# Shaping a nanobody against an alpha-beta barrel protein

The target is a stress responsive alpha-beta barrel domain-containing protein from Microbacteriaceae.

Target sequence: MTIRHVVAWKLNAVDSVQHAEHREQIAKALLDLLPLIPEIESMSVGKNSLFPKDNFDLVLIADYPDVEALNTYIEHPEHRRVAGFIRSLVRERACVDFEL

Starting nanobody, numbered sequentially along the chain: EVQLVESGGGLVQPGGSLRLSCAASGFTFSYSDMSWVRQAPGKGLEWIGRIWNNGNTNYNPSLKSLVTISRDNSKNTLYLQMNSLRAEDTATYYCARVGYYGFWSNDPGIDALDYWGQGTTVTVSS

Folding the sequences together gives this model.
């Protein structure tokens, strides 16, 4: 069963210019994983455009053919590197994984 | 395959010191957070502390004065330095990796540890 992996982050930057830069860097780092990790069936990154005081700042929506593929992605060295980068730039994370 | 192998346990006199090592393989150690946990005979698991991939540490407040966690990413090795040891510190000491869920948590506890070593036994006795 295809697994949909949805992750939202709230960035820790307080300066509006830095906030926009970090959001672009995270989006790029995530999308750059597509050619590196064949287990990723699809990936999109959304930048929040409404209600910035209430909403999270960025969302990853990615699909994997099964749980084994998702676990391979999670353990992949390139993903682990990007996760560490993202962790340094965010103050909050929410995640939902579900079957389609 | 993820493997964690502890070593350096043994018999030590009260007031003595001991350094435990944990050799890690099967994953990129430098990108992972790690923990030490202990279990005294007949007791439950007691979390000792966590070391982040960048070397930052957080300790169980009741053990903070006794222990120092460090890592050498070039050797894929985690360390636990213990000083001023007491009989109550007699336990099996486990090296464990913080799982991906716990990676994002500031206070992941024992429940967030996904791979554990076999443990090494420390006996504090005269």
């Amino acid at each position: 069963m295809t697994i949909r992996h949805v992750v939202a982050w709230k960035l820790n930057a307080v300066d509006s210019v830095q906030h926009a830069e970090h959001r672009e860097q995270i989006a790029k780092a995530l999308l750059d994983l597509l050619p590196l990790i064949p287990e990723i069936e699809s990936m999109s990154v959304g930048k929040n455009s409404l209600f910035p005081k209430d909403n999270f700042d960025l969302v990853l929506i990615a699909d994997y053919p099964d749980v084994e593929a998702l676990n391979t992605y999670i353990e992949h060295p390139e993903h682990r590197r990007v996760a560490g980068f993202i962790r340094s730039l965010v103050r909050e994370r929410a995640c939902v994984d579900f079957e389609l | 395959e993820v493997q964690l192998v502890e070593s350096g346990g043994g018999l030590v006199q009260p007031g003595g010191s001991l350094r435990l090592s944990c050799a890690a393989s099967g994953f990129t150690f430098s990108y992972s957070d790690m923990s030490w946990v202990r279990q005294a005979p007949g007791k439950g698991l007691e979390w000792i502390g966590r070391i982040w991939n960048n070397g930052n540490t957080n300790y169980n407040p009741s053990l903070k004065s006794l222990v120092t966690i460090s890592r050498d990413n070039s050797k894929n090795t985690l360390y636990l330095q213990m000083n001023s040891l007491r009989a109550e510190d007699t336990a099996t000491y486990y090296c464990a990796r913080v799982g991906y869920y716990g990676f994002w948590s500031n206070d992941p506890g024992i429940d967030a540890l996904d791979y554990w070593g076999q443990g090494t036994t420390v006996t504090v006795s005269s």

All structures here are computer models, and every effect on binding is predicted from them rather than measured.

## Variant 1

Suppose someone claims that D33E, N56D, F103M and A112G would impair recognition of the target. True? True, recognition is predicted to suffer.

Binder D33, in CDR1, forms a salt bridge with target R87, which the longer glutamate only grazes. In CDR3, methionine keeps the contacts of F103 with target A83 and R87 but loses G84. Binder N53 also loses its hydrogen bond to R87, while positions 56 and 112 make no lasting contact. A looser hold on R87 is a plausible cause, though no mutation is tested alone.

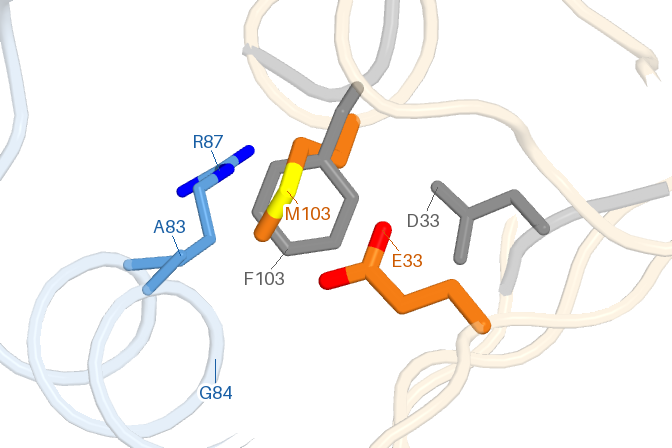
F103M and D33E beside target A83, G84 and R87, with old side chains gray, new ones orange and target residues blue. These views use one predicted model apiece and draw its polar contacts as dashes; some don't hold up in repeat predictions, and the text doesn't count them.

## Variant 2

Should G99S be considered a downgrade from the parent sequence? No, it is a predicted upgrade, and it is carried forward.

Neither residue at this CDR3 position touches the target consistently, so contacts do not explain the gain. Serine, being less flexible than glycine, may steady the loop.

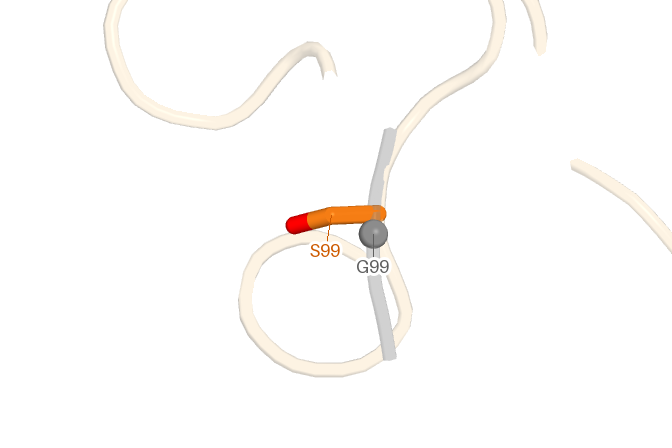
G99S, with no target residue near enough to draw.

## Variant 3

Is this binder improved by W52Y and Y100V? It appears not; predicted binding worsens.

In CDR2, tyrosine settles against target R87, which W52 only brushed. In CDR3, however, Y100 lay against target I74, H79 and R80 and hydrogen-bonded to H79, whereas the small valine reaches only I74. That loss probably outweighs the new contact in this sequence.

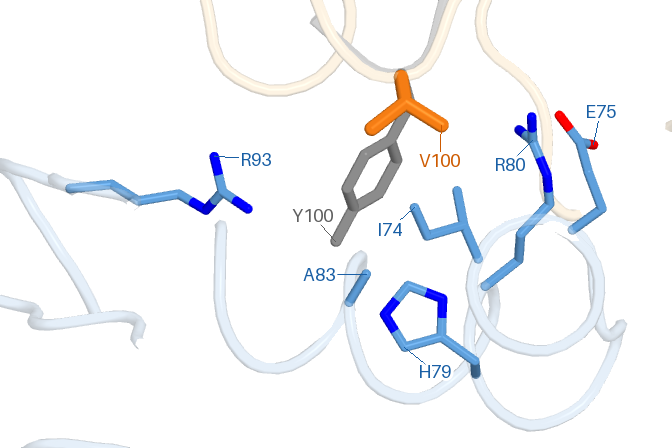
Y100V among target I74, E75, H79, R80, A83 and R93.

## Variant 4

R50M and F103L would impair recognition: true or false? True, according to the prediction.

Methionine removes a positive CDR2 charge near target R87, which sounds helpful, but makes no stable contact itself. Leucine at binder 103 keeps target A83 and R87 and loses G84, while binder Y100 moves its hydrogen bond from target H79 to R93. Any relief of repulsion seems too small to offset the other changes.

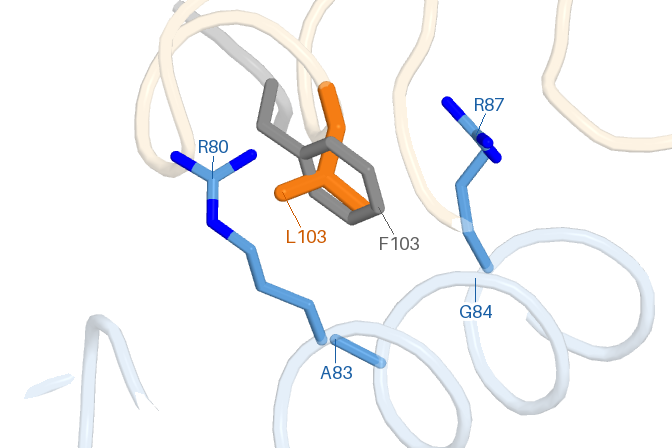
F103L beside target R80, A83, G84 and R87.

## Variant 5

Do S30K, N56D, F103P and A112G amount to a downgrade? Yes, a large predicted one.

The binder can no longer be placed reliably on the target. Of these positions, only 103 had steady contacts, including a backbone hydrogen bond to target R87. Proline restricts the backbone and lacks an amide hydrogen, making it the likeliest suspect.

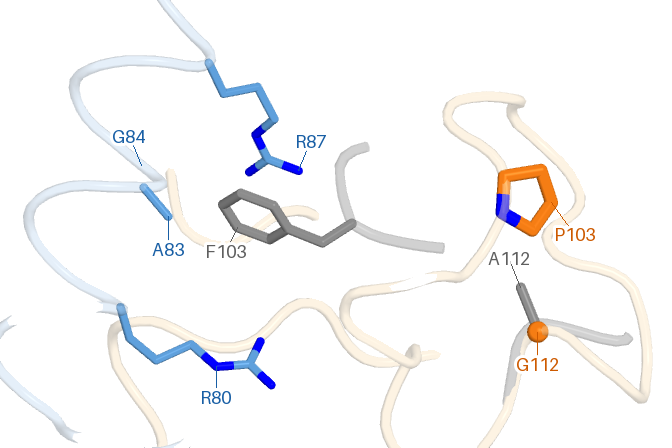
F103P and A112G laid onto the parent's pose, near target R80, A83, G84 and R87.

## Variant 6

Do Y31F, W52Y, F103M and W104F improve the binder? It appears not; modelled binding is far worse.

Binder 31, in CDR1, loses target P77, and binder 52 still only skims R87. In CDR3, M103 gives up target G84, and F104 keeps A83, R87 and R93 but misses I86. The smaller ring may fill the tryptophan's site poorly, although the four mutations cannot be separated.

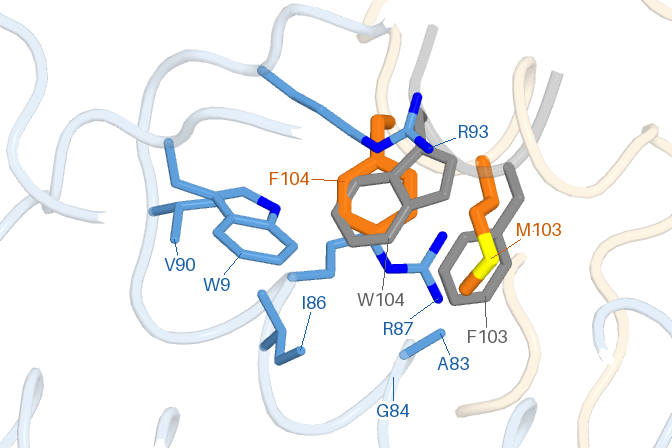
W104F and F103M with target W9, A83, G84, I86, R87, V90 and R93.

## Variant 7

Consider the claim that Y31D, W52Y, Y100V and Y101R would impair recognition. True? Not true; predicted recognition improves, and all four enter the parent sequence.

Binder Y101 had no lasting contact, but R101 hydrogen-bonds to target N71 and rests on I74. Binder V100 gives up target H79, yet now lies against I74, E75 and R80, with a backbone hydrogen bond to E75. Binder V98 gains a backbone bond to target R80, while binder R97 trades its salt bridge with E75 for packing against R80.

Outside CDR3, Y52 meets target R87, and D31 loses P77 but puts a negative charge beside R80 and R81. W52Y and Y100V fared worse as a pair, so D31, R101 or both must make the difference, perhaps by reseating CDR3.

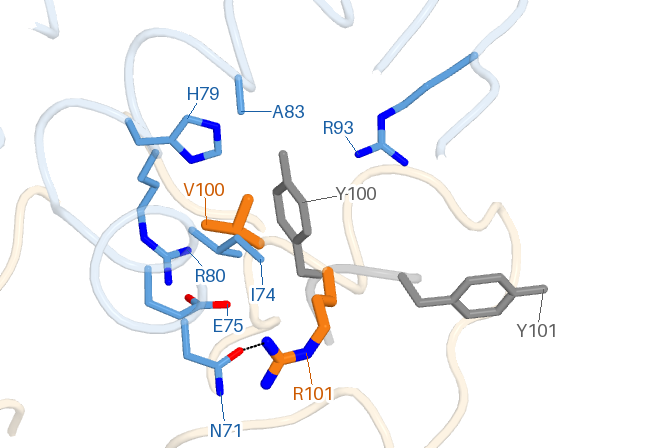
Y100V and Y101R near target residues including N71, I74, E75, H79 and R80.

## Variant 8

Should we count Y52P with D114W as a downgrade? Yes, and the computed drop is large.

Proline in CDR2 nearly abandons target R87. Tryptophan in CDR3 touches target E75 and R80 but sacrifices the salt bridge from D114 to R80, and binder D31 and F103 also lose R80. The added bulk may disturb the fit around that arginine.

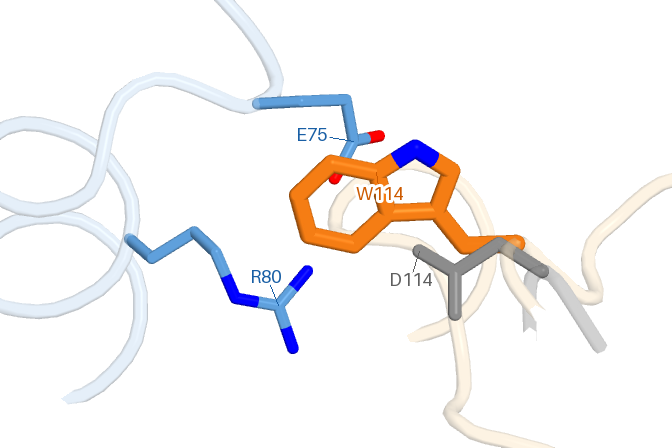
D114W beside target E75 and R80.

## Variant 9

Is the binder any better with R97K and S99P? It appears not; predicted binding falls sharply.

Binder R97 leaned on target R80, while S99 lightly touched E75 and R80. No trustworthy pose emerges for the variant, so we can only infer that proline distorts CDR3 or that lysine cannot reproduce the packing of arginine's flat end.

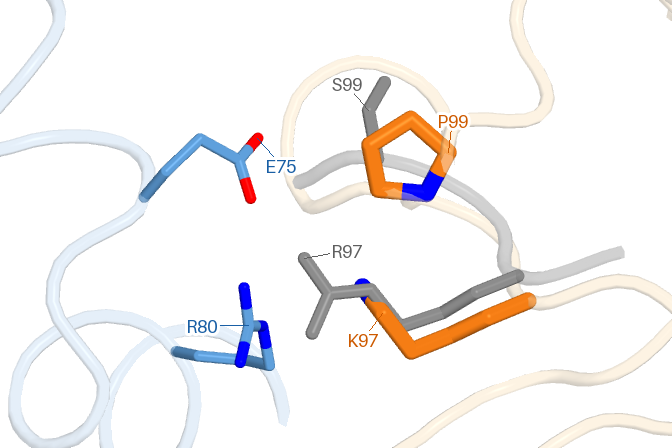
R97K and S99P near target E75 and R80.

## Variant 10

R101N and W104Y would impair recognition. Is that true? It is; the predicted damage is severe.

Binder R101 held target N71 and I74, and binder W104 covered I86, R87, V90 and R93. Smaller side chains may loosen both ends of the CDR3 footprint, but the new pose is too uncertain to confirm this.

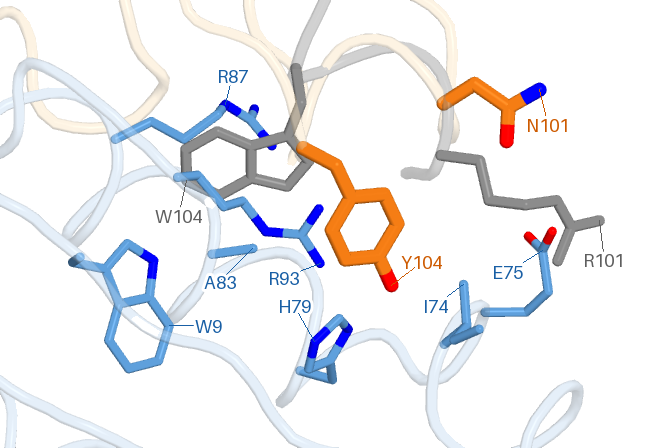
W104Y and R101N with target W9, I74, E75, H79, A83, R87 and R93.

## Variant 11

Is the combination of S99G, V100Y, R101F and F103M a step down from the parent sequence? Yes, a predicted step down.

Binder F101 loses the hydrogen bond to target N71 and hardly reaches I74. Binder Y100 finds target H79 and R93, but the backbone bonds to E75 and R80 disappear. Binder M103 loses target R80 and G84, and G99 reverses an earlier gain. Together they seem to undo the loop's newer arrangement.

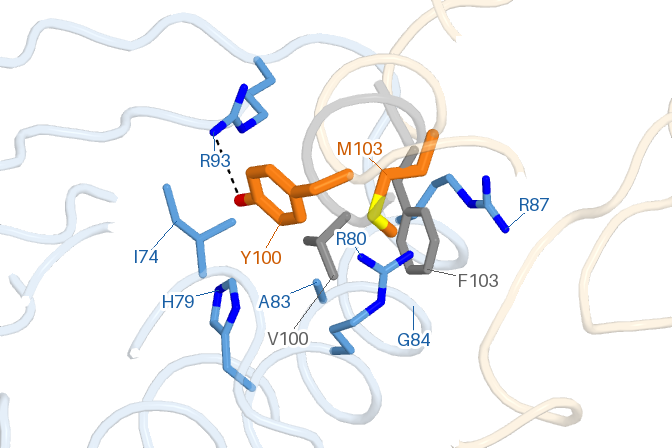
V100Y and F103M with target I74, H79, R80, A83, G84, R87 and R93.

## Variant 12

Do N53W and F103D make a better binder? Apparently not; computed binding is much worse.

Binder N53, in CDR2, hydrogen-bonded to target R87, and F103 spanned target R80, A83, G84 and R87. The variant finds no dependable pose. An acid might seem suited to those arginines, but aspartate probably cannot replace the ring's packing, and tryptophan may crowd R87.

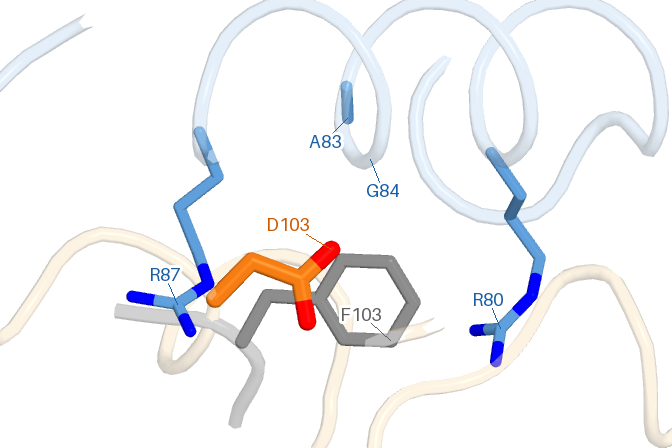
F103D beside target R80, A83, G84 and R87.

## Variant 13

Is it true that N53D, S99A, V100Y and F103M would impair recognition? True, and by a wide predicted margin.

Binder D53 turns a hydrogen bond with target R87 into a salt bridge. In CDR3, though, A99 loses its light contacts, Y100 trades target E75 and R80 for H79, M103 loses R80 and G84, and V98 loses its backbone bond to R80. One attractive charge pair apparently cannot make up for a poorly seated loop.

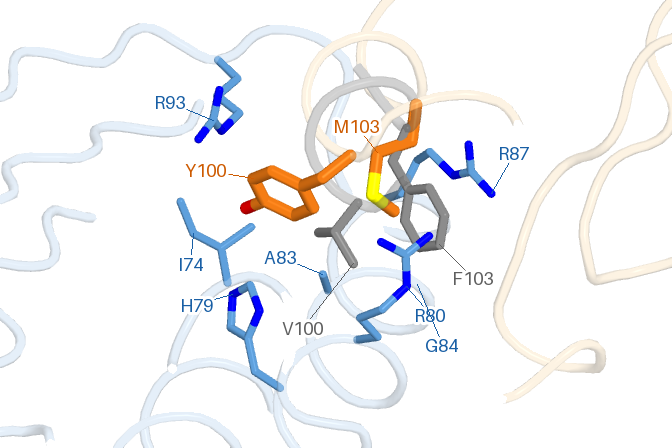
V100Y and F103M among target I74, H79, R80, A83, G84, R87 and R93.

## Variant 14

Should S32G with F103M be considered a downgrade? No, the prediction is an upgrade, and both join the parent sequence.

Binder 32, in CDR1, grazes target R80 before and after. Methionine keeps target R80, R87 and the backbone bond to R87, but loses A83 and G84. Binder D31 and D114 also lose their interactions with R80, so the contacts do not explain the gain. Earlier variants containing F103M all fared worse, so either its surroundings matter or S32G supplies the benefit.

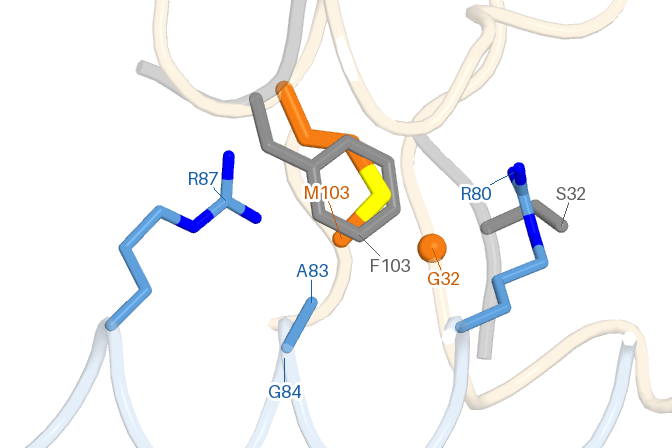
F103M and S32G near target R80, A83, G84 and R87.

## Variant 15

Is this binder improved by R97Y? It appears not; predicted binding worsens greatly.

Tyrosine removes a like charge beside target R80, keeps the packing and adds a hydrogen bond to it. Elsewhere, however, binder Y52 loses target R87, and binder R101 loses its backbone bond to E75. Arginine at the base of CDR3 may therefore help position the wider interface.

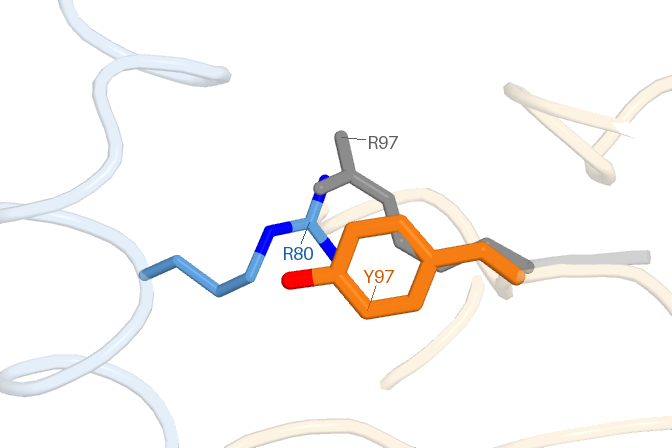
R97Y beside target R80.

## Variant 16

G32Y and M103E would impair recognition: true or false? True, with a large predicted loss.

Binder G32 sat at the edge of target R80, and M103 lay against R80 and R87. Tyrosine may be too bulky and glutamate too polar for those places, but there is no reliable pose in which to check.

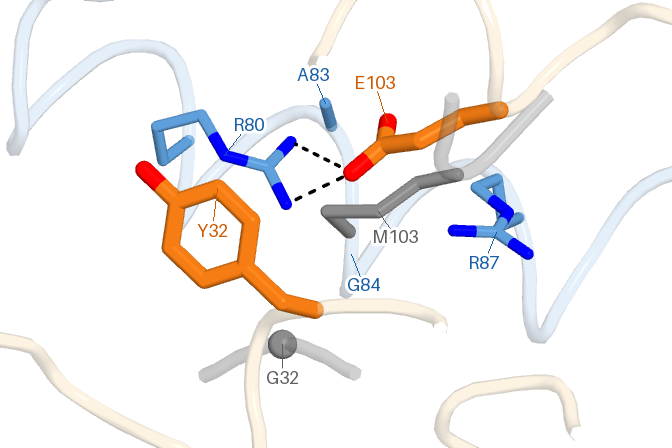
M103E and G32Y near target R80, A83, G84 and R87.

## Variant 17

Would R101G be a downgrade from the parent sequence? Yes, a steep one in the model.

Glycine loses the hydrogen bond to target N71, the packing against I74 and the backbone bond to E75. Further along CDR3, M103 loses target R80 and W104 trades V90 for A83. Binder D114 regains its salt bridge with R80, evidently without compensating. This single mutation supports reading R101 as an anchor.

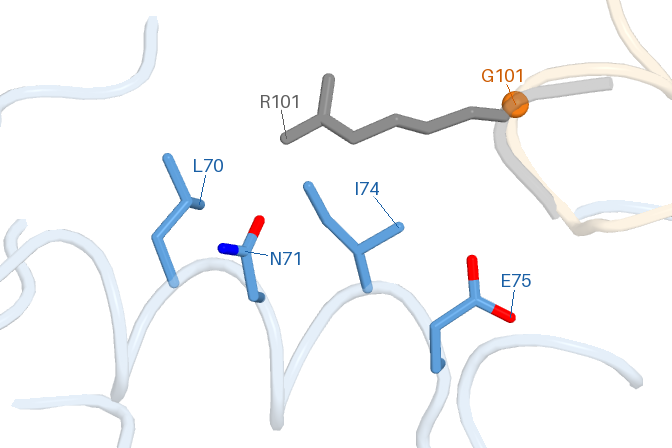
R101G with target L70, N71, I74 and E75.

## Variant 18

Does D114N improve the binder? It appears not; predicted binding stays about the same, and the parent sequence keeps D114.

Asparagine replaces a like-charge approach to target E75 with a hydrogen bond, and binder R97 regains its salt bridge there. Meanwhile binder R101 loses its backbone bond to E75, and M103 loses target R80. The gains and losses seem to cancel.

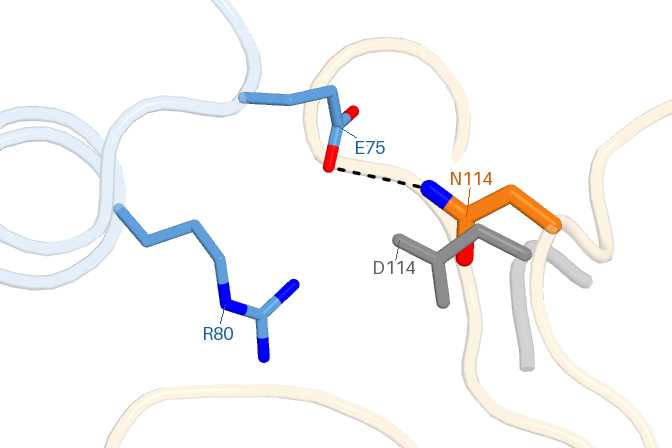
D114N beside target E75 and R80.

## Variant 19

Suppose we say that V98L, V100I, R101Q and D114T would impair recognition. True? True; predicted recognition is far poorer.

Binder V98, V100 and R101 made backbone bonds to target R80 or E75, and D114 lay near E75. The variant cannot be placed with confidence. Losing R101 is a plausible cause, and enlarging the valines may also hinder the loop's close approach.

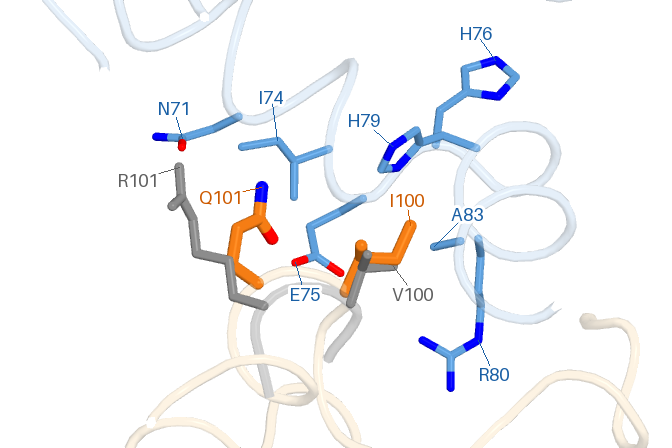
V100I and R101Q laid onto the parent's pose, near target residues including N71, I74, E75 and R80.

## The resulting design and its lessons

The best design is variant 14, predicted to bind far better than the start. It carries Y31D, S32G, W52Y, G99S, Y100V, Y101R and F103M, and its interface is modelled with confidence.

Final sequence: EVQLVESGGGLVQPGGSLRLSCAASGFTFSDGDMSWVRQAPGKGLEWIGRIYNNGNTNYNPSLKSLVTISRDNSKNTLYLQMNSLRAEDTATYYCARVSVRGMWSNDPGIDALDYWGQGTTVTVSS

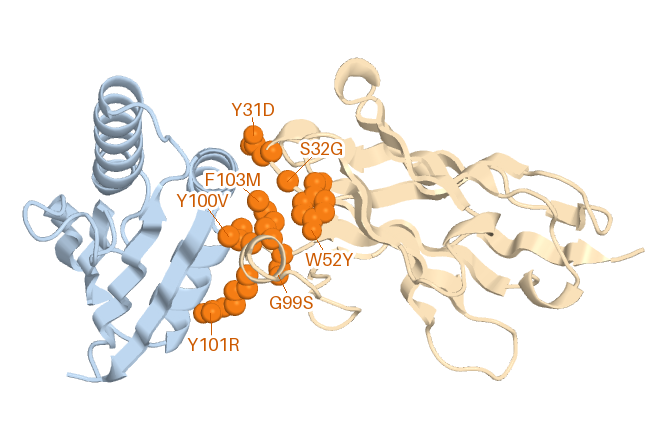
The final complex, with the target pale blue, the binder pale orange and side chains that differ from the start as orange spheres.

What does this target want from a binder? The predictions favor a CDR3 lying along its largely helical surface from N71 to R93. Single mutations give the clearest support to arginine at binder 101, reaching target N71 and I74, to arginine at binder 97, against target R80, and to serine over glycine at binder 99. Valines at binder 98 and 100 make backbone bonds to target R80 and E75, though V100 is favored only in the company of D31 and R101.

Evidence elsewhere comes from combined mutations and modelled contacts. It favors methionine or phenylalanine at binder 103, between target R80 and R87, and tryptophan at binder 104, against I86, R87, V90 and R93. Around target R87, the favored binder supplies a short acid at 33, a tyrosine ring at 52 and a hydrogen-bonding asparagine at 53. Near target R80 and R81, it has aspartate at 31 and glycine at 32.

The predictions disfavor replacing binder R97 or R101. They also disfavor variants with proline at 52, 99 or 103, an acid at 103, a smaller ring at 104, or bulky aromatics at 32, 53 or 114, although each of these came with other mutations. Removing a like-charge pairing brings no predicted gain in the variants that do so, so judge a promising local contact by what happens to the rest of the interface.